Student: The target is a DUF86 domain-containing protein from Methanoregula sp., with this sequence: MSGRNTLELIHGILTEITKVSRLIEGYQYEDFYRDEQTYTMVTGCIRNLDTMARQMPTIIQVKYALLPWKELAALEEEVAHADTVTRPGVIWRICTETLPRIQPLVENLIEELEK

The starting minibinder is: MSEEERKEYEEYLKELKEILKRHEKYSFSKLIEVLRKKGEDPYADVLQMIVDVAEGKKEVELEEIKVLVEVAEPVLEKAEKLLEEELS

In silico complex, binder last:
Amino acid sequence: MSGRNTLELIHGILTEITKVSRLIEGYQYEDFYRDEQTYTMVTGCIRNLDTMARQMPTIIQVKYALLPWKELAALEEEVAHADTVTRPGVIWRICTETLPRIQPLVENLIEELEK
Amino acid sequence: MSEEERKEYEEYLKELKEILKRHEKYSFSKLIEVLRKKGEDPYADVLQMIVDVAEGKKEVELEEIKVLVEVAEPVLEKAEKLLEEELS
Repeated sequence: MSGRNTLELIHGILTEITKVSRLIEGYQYEDFYRDEQTYTMVTGCIRNLDTMARQMPTIIQVKYALLPWKELAALEEEVAHADTVTRPGVIWRICTETLPRIQPLVENLIEELEK
Repeated sequence: MSEEERKEYEEYLKELKEILKRHEKYSFSKLIEVLRKKGEDPYADVLQMIVDVAEGKKEVELEEIKVLVEVAEPVLEKAEKLLEEELS
């Protein structure tokens, strides 16, 4: 895989992470839970993140091991395995804990690759 | 691949083989096995690729063999450390 395709995938990952952040800005859990449109859009972003992480070649994952590739590539499975009662909470934790932790790592990698 | 790129590829291939020579304390199959046992499948996949490329069983793109040379020692050292921990 070319370096340009790799950088495009990493930018796509950041785009989805920042989209989630904007979609839930100012929300409490009850706001998120009640907002069907936002819930649907966030779920789509999570699916996109999973897809892009799975497209990343293992050689690149090993080269940039500071990113939690396995965690990103497991997001959709984590959501799908949650039952109806727990799923909104799982998604909320991804949005408010997992993705904010990962975001600066992705930003730093992009900065390194664009030098 | 141009003739210049093929020559460059062969130089990286030679370096990859030299790295593997320096890491023959344990068999590569054992190192791959311990990586998978410890849940380090990406590292196991990359080590398998390094071995296959060095043995001539697989050819990769020039940019890929450059990265393989870059990561080979960290991957081998990680696998060796895990195996030594298992044996102790």

Where do they meet?

Tutor: Mainly along a helical stretch of the target. From the binder's third helix, Tyr43 rests on target Val62, and Val46 on Thr58, Ile59 and Val62. From its fourth, Val67, Leu68 and Val71 together cover target Ile59, Val62 and Lys63, while Glu70 forms a salt bridge with Lys63. All structures and binding effects here are computed, not measured.

Student: Do D45E, E64M and V67W together weaken or strengthen predicted binding?

Tutor: They weaken it greatly, leaving no reliable pose. Tryptophan may be too bulky for Val67's place against target Ile59 and Lys63, but the substitutions aren't separated. The starting design remains the incumbent.

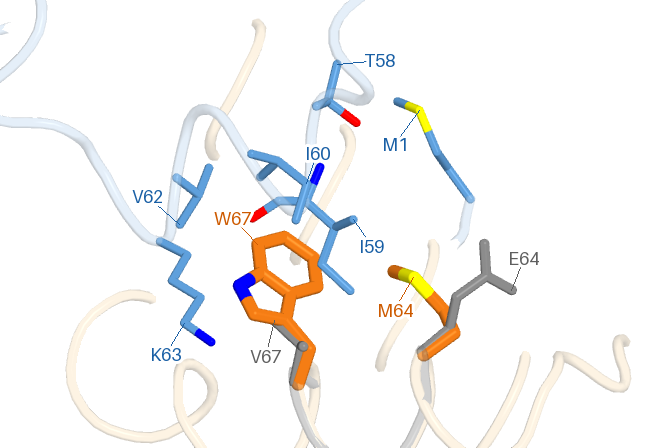
V67W and E64M laid onto the earlier pose near target Ile59 and Lys63, with old side chains gray, new ones orange and target residues blue. Dashes in these pictures mark polar contacts in a single prediction; the text follows the consensus of the predictions, so the two can differ.

Student: In your opinion, do Y43Q, E61M and E64A push predicted affinity up or down?

Tutor: Far down, with no dependable placement. Binder Glu61 and Glu64 had little or no contact, so I suspect the loss of Tyr43's ring against target Val62.

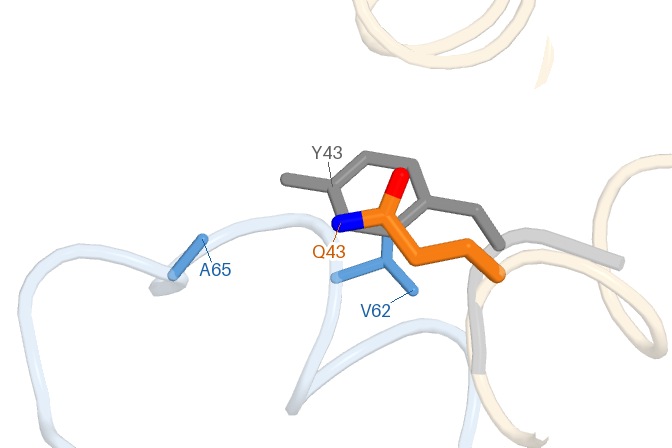
Y43Q beside target Val62 and Ala65.

Student: Is the E64I, E70W, V71Y variant predicted to be a stronger binder?

Tutor: No, much weaker, and its pose is uncertain. It gives up the charge paired with target Lys63, and two large rings could crowd that area.

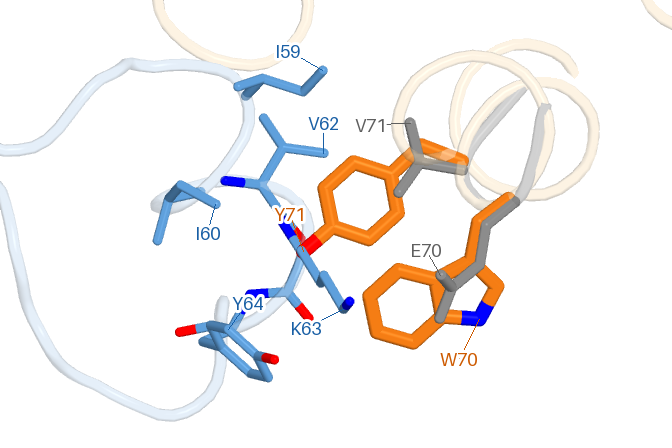
V71Y and E70W laid onto the earlier pose near target Val62 and Lys63.

Student: Do E64A, V67G and L76F weaken or strengthen modelled binding?

Tutor: They weaken it sharply, and no convincing complex forms. Binder Leu76 had no steady contact. Glycine removes Val67's side chain from target Ile59 and Lys63, and may also loosen the helix.

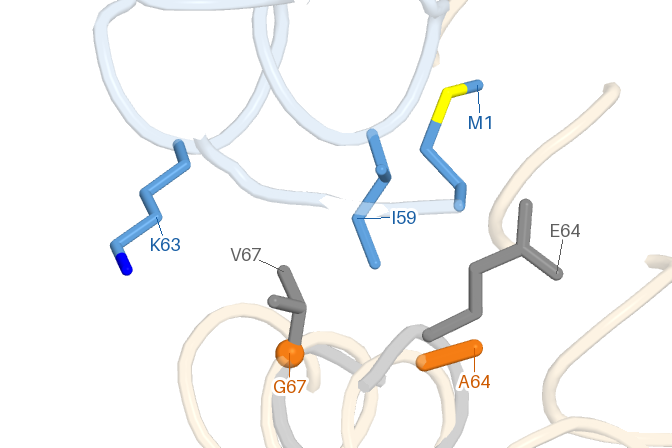
V67G and E64A near target Met1, Ile59 and Lys63.

Student: Would R22K with V67G move predicted affinity up or down?

Tutor: Down. Binder position 22 stays off the interface, while Gly67 only grazes target Ile59 and loses Lys63. That suggests position 67 needs a side chain for packing.

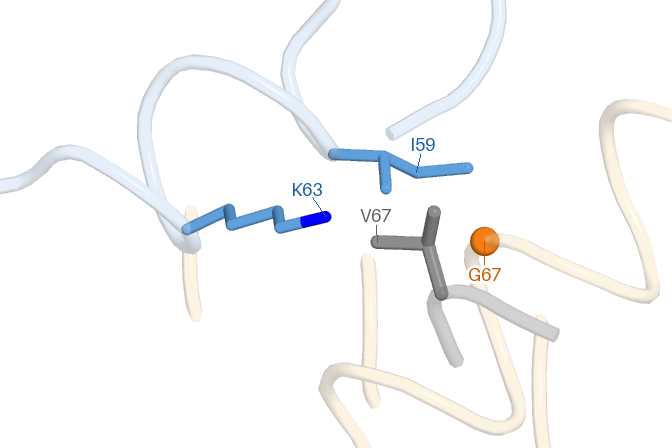
V67G beside target Ile59 and Lys63.

Student: Is a stronger binder expected from E61L, E64G and E70D?

Tutor: No, a far weaker one, without a trustworthy pose. Glycine might destabilize the fourth helix, and aspartate has less reach toward target Lys63, but the cause is unresolved.

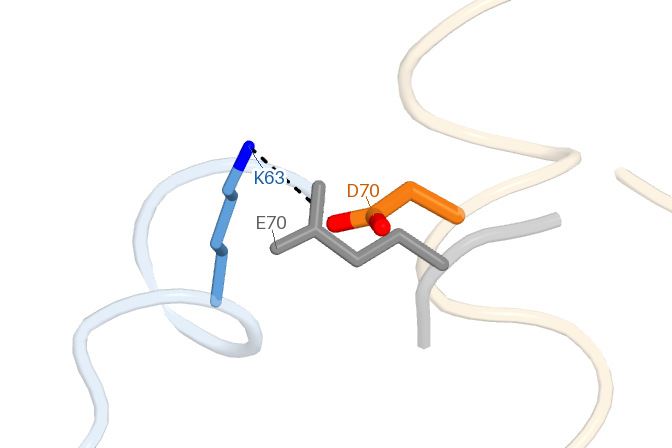
E70D beside target Lys63.

Student: What do Y43W and V46A do to predicted binding?

Tutor: They weaken it greatly, and the binder finds no clear position. Alanine probably can't fill Val46's space among target Thr58, Ile59 and Val62. The tryptophan can't be judged separately here.

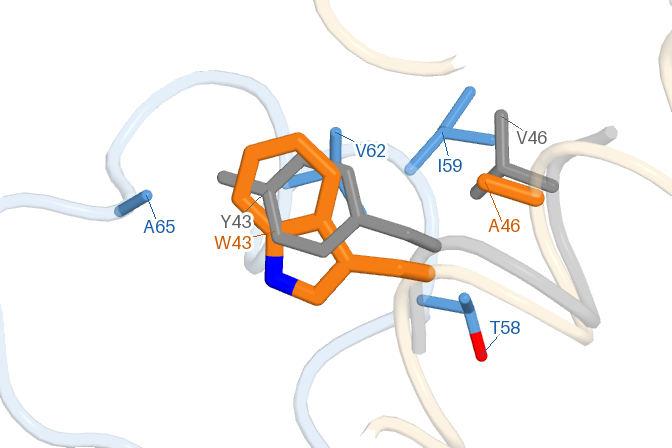
V46A and Y43W near target Thr58, Ile59, Val62 and Ala65.

Student: What's your view of E64Y with L68I: predicted affinity up or down?

Tutor: Down. Where Glu64 only brushed the target, Tyr64 lies against Met1 and Pro57 and hydrogen-bonds to Met1's backbone. Ile68 keeps target Ile59, but binder Val71 shifts from Val62 to Ile59. Perhaps that shift outweighs the additions, though the contacts don't settle it.

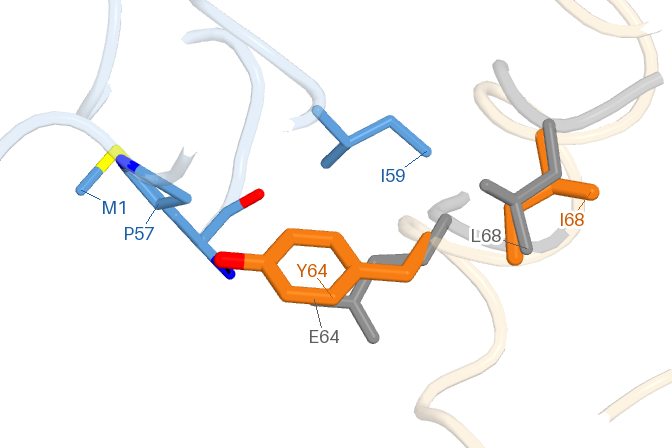
E64Y and L68I near target Met1, Pro57 and Ile59.

Student: Is the L68V, E70D variant a stronger binder in the predictions?

Tutor: No, it binds about as well, so the incumbent stays. Val68 still meets target Ile59, and Asp70 keeps the Lys63 salt bridge, so a shorter acid can apparently serve. Binder Val67 trades Lys63 for Ile60, and Val71 again trades Val62 for Ile59, so that shift isn't necessarily costly.

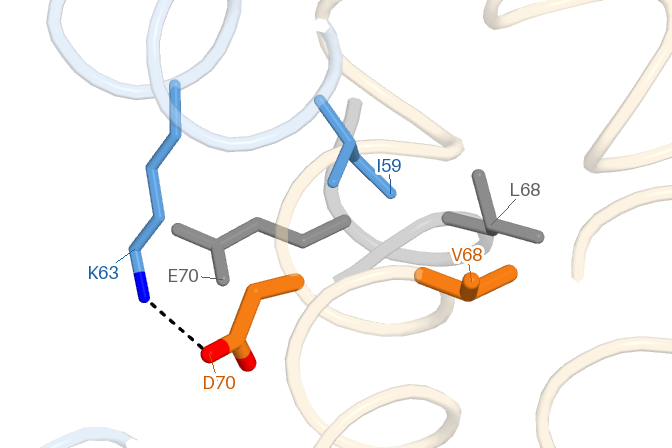
E70D and L68V beside target Ile59 and Lys63.

Student: Do Y43V and L68F weaken or strengthen computed binding?

Tutor: They weaken it severely, leaving the pose in doubt. Valine may fall short of target Val62, which Tyr43 covered, or phenylalanine may crowd Ile59, where Leu68 sat.

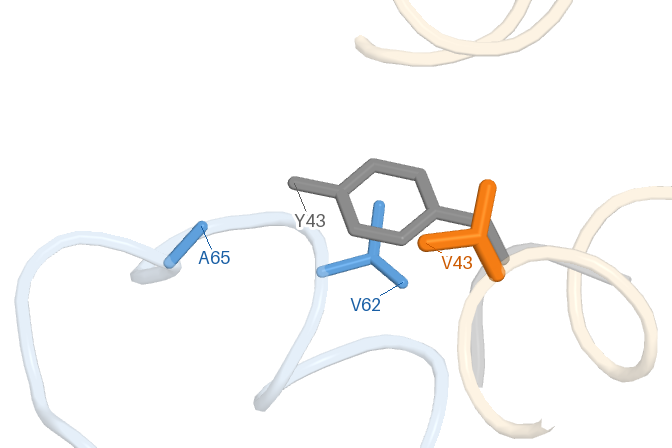
Y43V laid onto the earlier pose near target Val62 and Ala65.

Student: Do you expect P42A and D45E to push affinity up or down?

Tutor: Up, by the prediction, and this design becomes the incumbent. Asp45 only grazed target Thr58, whereas the longer Glu45 lies against it. Ala42 keeps proline's light contact with Thr58 and Val62 but leaves Gln61. Extra reach and a more helix-friendly residue could each contribute.

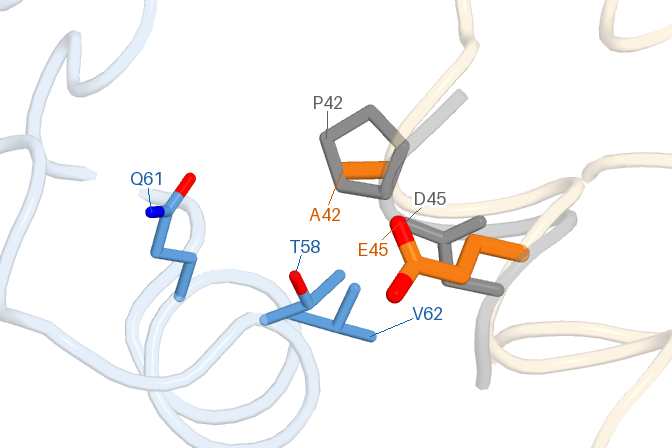
P42A and D45E near target Thr58, Gln61 and Val62.

Student: On that incumbent, do V46G, V67A and L68K make a stronger predicted binder?

Tutor: No, a much weaker one, with no settled pose. They strip nonpolar bulk from around target Ile59 and bring a charge near it, which plausibly undoes the hydrophobic packing.

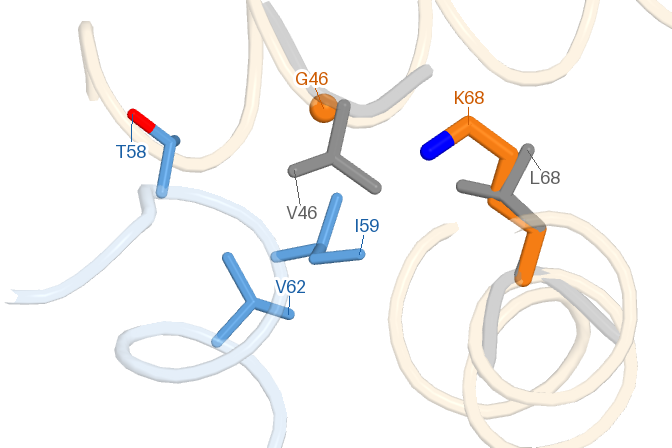
V46G and L68K laid onto the earlier pose near target Thr58, Ile59 and Val62.

Student: Does E45D with E70V weaken or strengthen predicted binding?

Tutor: It weakens it greatly. Asp45 slips back to brushing target Thr58, and Val70 loses both the packing and the salt bridge with Lys63. Both losses probably matter.

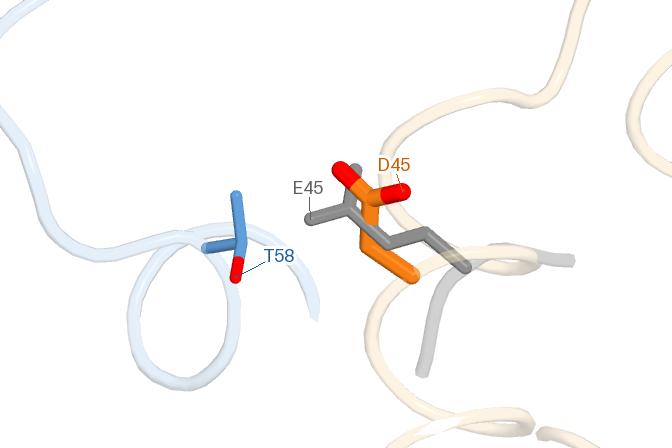
E45D beside target Thr58.

Student: How about E45G and V67I: does modelled affinity rise or fall?

Tutor: It falls. Gly45 loses hold of target Thr58, while Ile67 meets Ile59 and Lys63 as valine did. The glycine is the likelier cause.

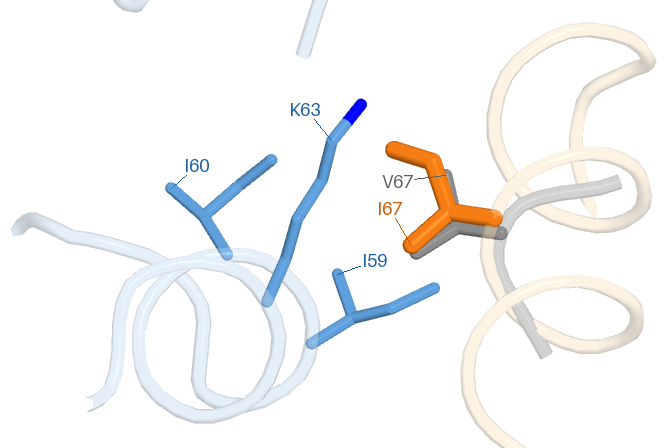
V67I near target Ile59, Ile60 and Lys63.

Student: Is the A42S, E45Q, E70Q variant predicted to be stronger?

Tutor: No, weaker. Ser42 touches the target only lightly, now including Gln61, and Gln45 stays against Thr58 and hydrogen-bonds to it. Gln70, though, replaces the Lys63 salt bridge with a neutral hydrogen bond, suggesting that the charge matters.

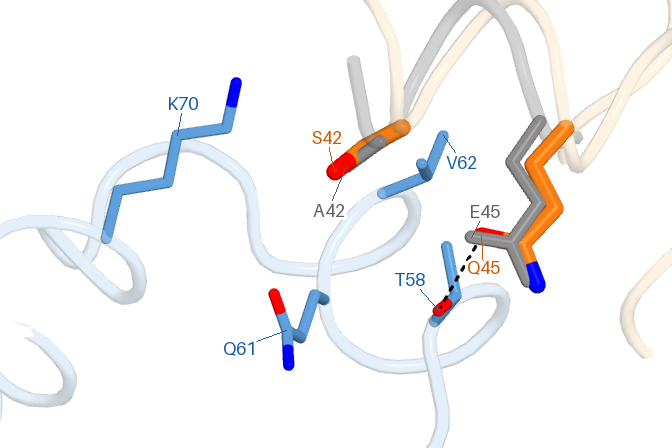
A42S and E45Q near target Thr58, Gln61, Val62 and Lys70.

Student: Are V46L and V71P expected to weaken or strengthen binding?

Tutor: To weaken it greatly, with no credible pose. Both valines sat against target Val62. Leucine may overfill position 46, and proline probably disrupts the fourth helix.

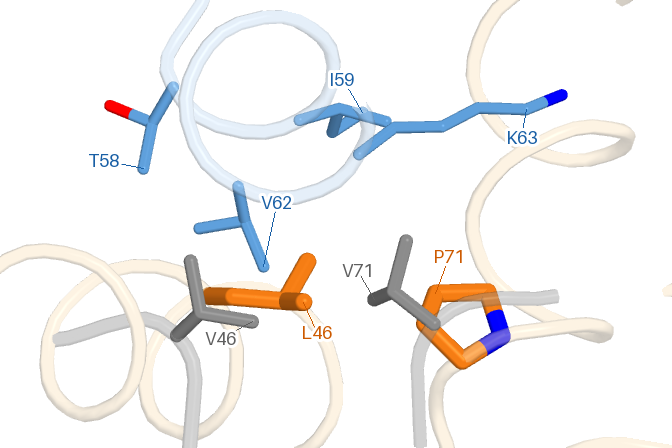
V46L and V71P laid onto the earlier pose near target Thr58, Ile59, Val62 and Lys63.

Student: Which way do A42V, E45R and V67A push predicted affinity?

Tutor: Far down, and the placement is unreliable. Near target Thr58 they add bulk and reverse a charge, while alanine offers less to Ile59 and Lys63. Any of these could be responsible.

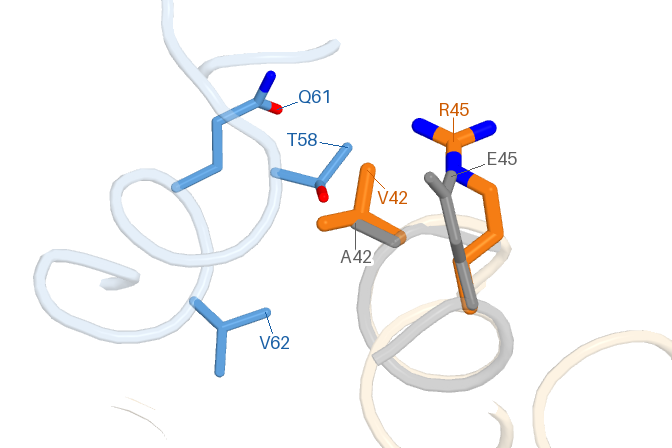
A42V and E45R near target Thr58, Gln61 and Val62.

Student: Is the Y43W, V67I, L76F variant a stronger predicted binder?

Tutor: Yes, stronger, and it becomes the incumbent. Trp43 keeps target Val62 and extends to Ala65, while binder Ala42 settles against Thr58. Ile67 retains Ile59 and Lys63, and Phe76 makes no steady contact. Broader nonpolar coverage may explain the gain, but no substitution is isolated. Each also appeared in a weaker design, so the accompanying changes seem to matter.

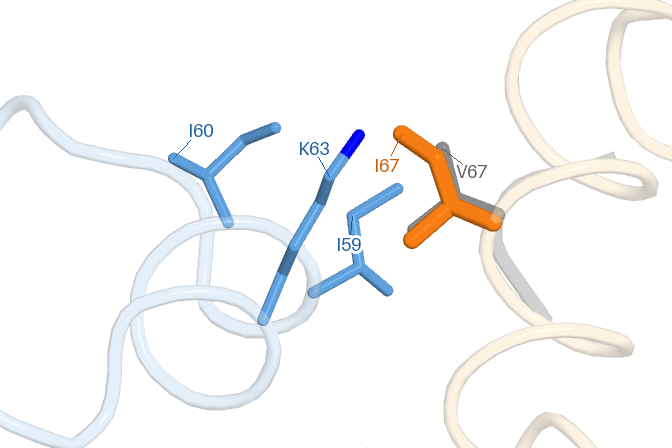
V67I beside target Ile59, Ile60 and Lys63.

Student: Which design is best overall?

Tutor: That one, carrying P42A, Y43W, D45E, V67I and L76F. It is predicted to bind far better than the start, with a confidently modelled interface. Its sequence is: MSEEERKEYEEYLKELKEILKRHEKYSFSKLIEVLRKKGEDAWAEVLQMIVDVAEGKKEVELEEIKILVEVAEPVFEKAEKLLEEELS

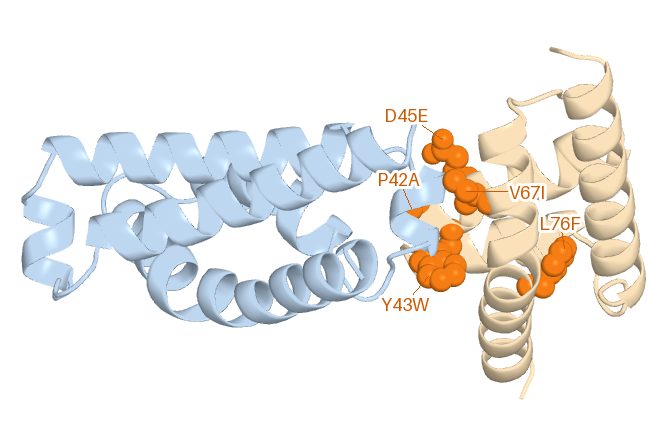
The final complex, with the target pale blue, the binder pale orange and side chains that differ from the start as orange spheres.

Student: So what does this target want from a binder?

Tutor: The predictions favor well-fitted nonpolar side chains over target Ile59 and Val62. That means valine at binder positions 46 and 71, valine or isoleucine at 67, and an aromatic ring at 43, where tryptophan also reaches target Ala65. Binder Met49 and Glu64 add cover on Ile59.

Around that patch, they favor an acid at binder position 70 for target Lys63, and small Ala42 with longer Glu45 against Thr58, to which Glu45 also hydrogen-bonds in the best design. At the edges, binder Gly39's backbone hydrogen-bonds to target Lys70, and binder Glu63 to the backbone of target Gly3.

They disfavor designs that introduce glycine or proline into the contacting helices, remove the charge at 70, lose the ring at 43, resize Val46, or put large rings at 67, 68 or 71. Since the substitutions came in groups, each of those warnings is an inference.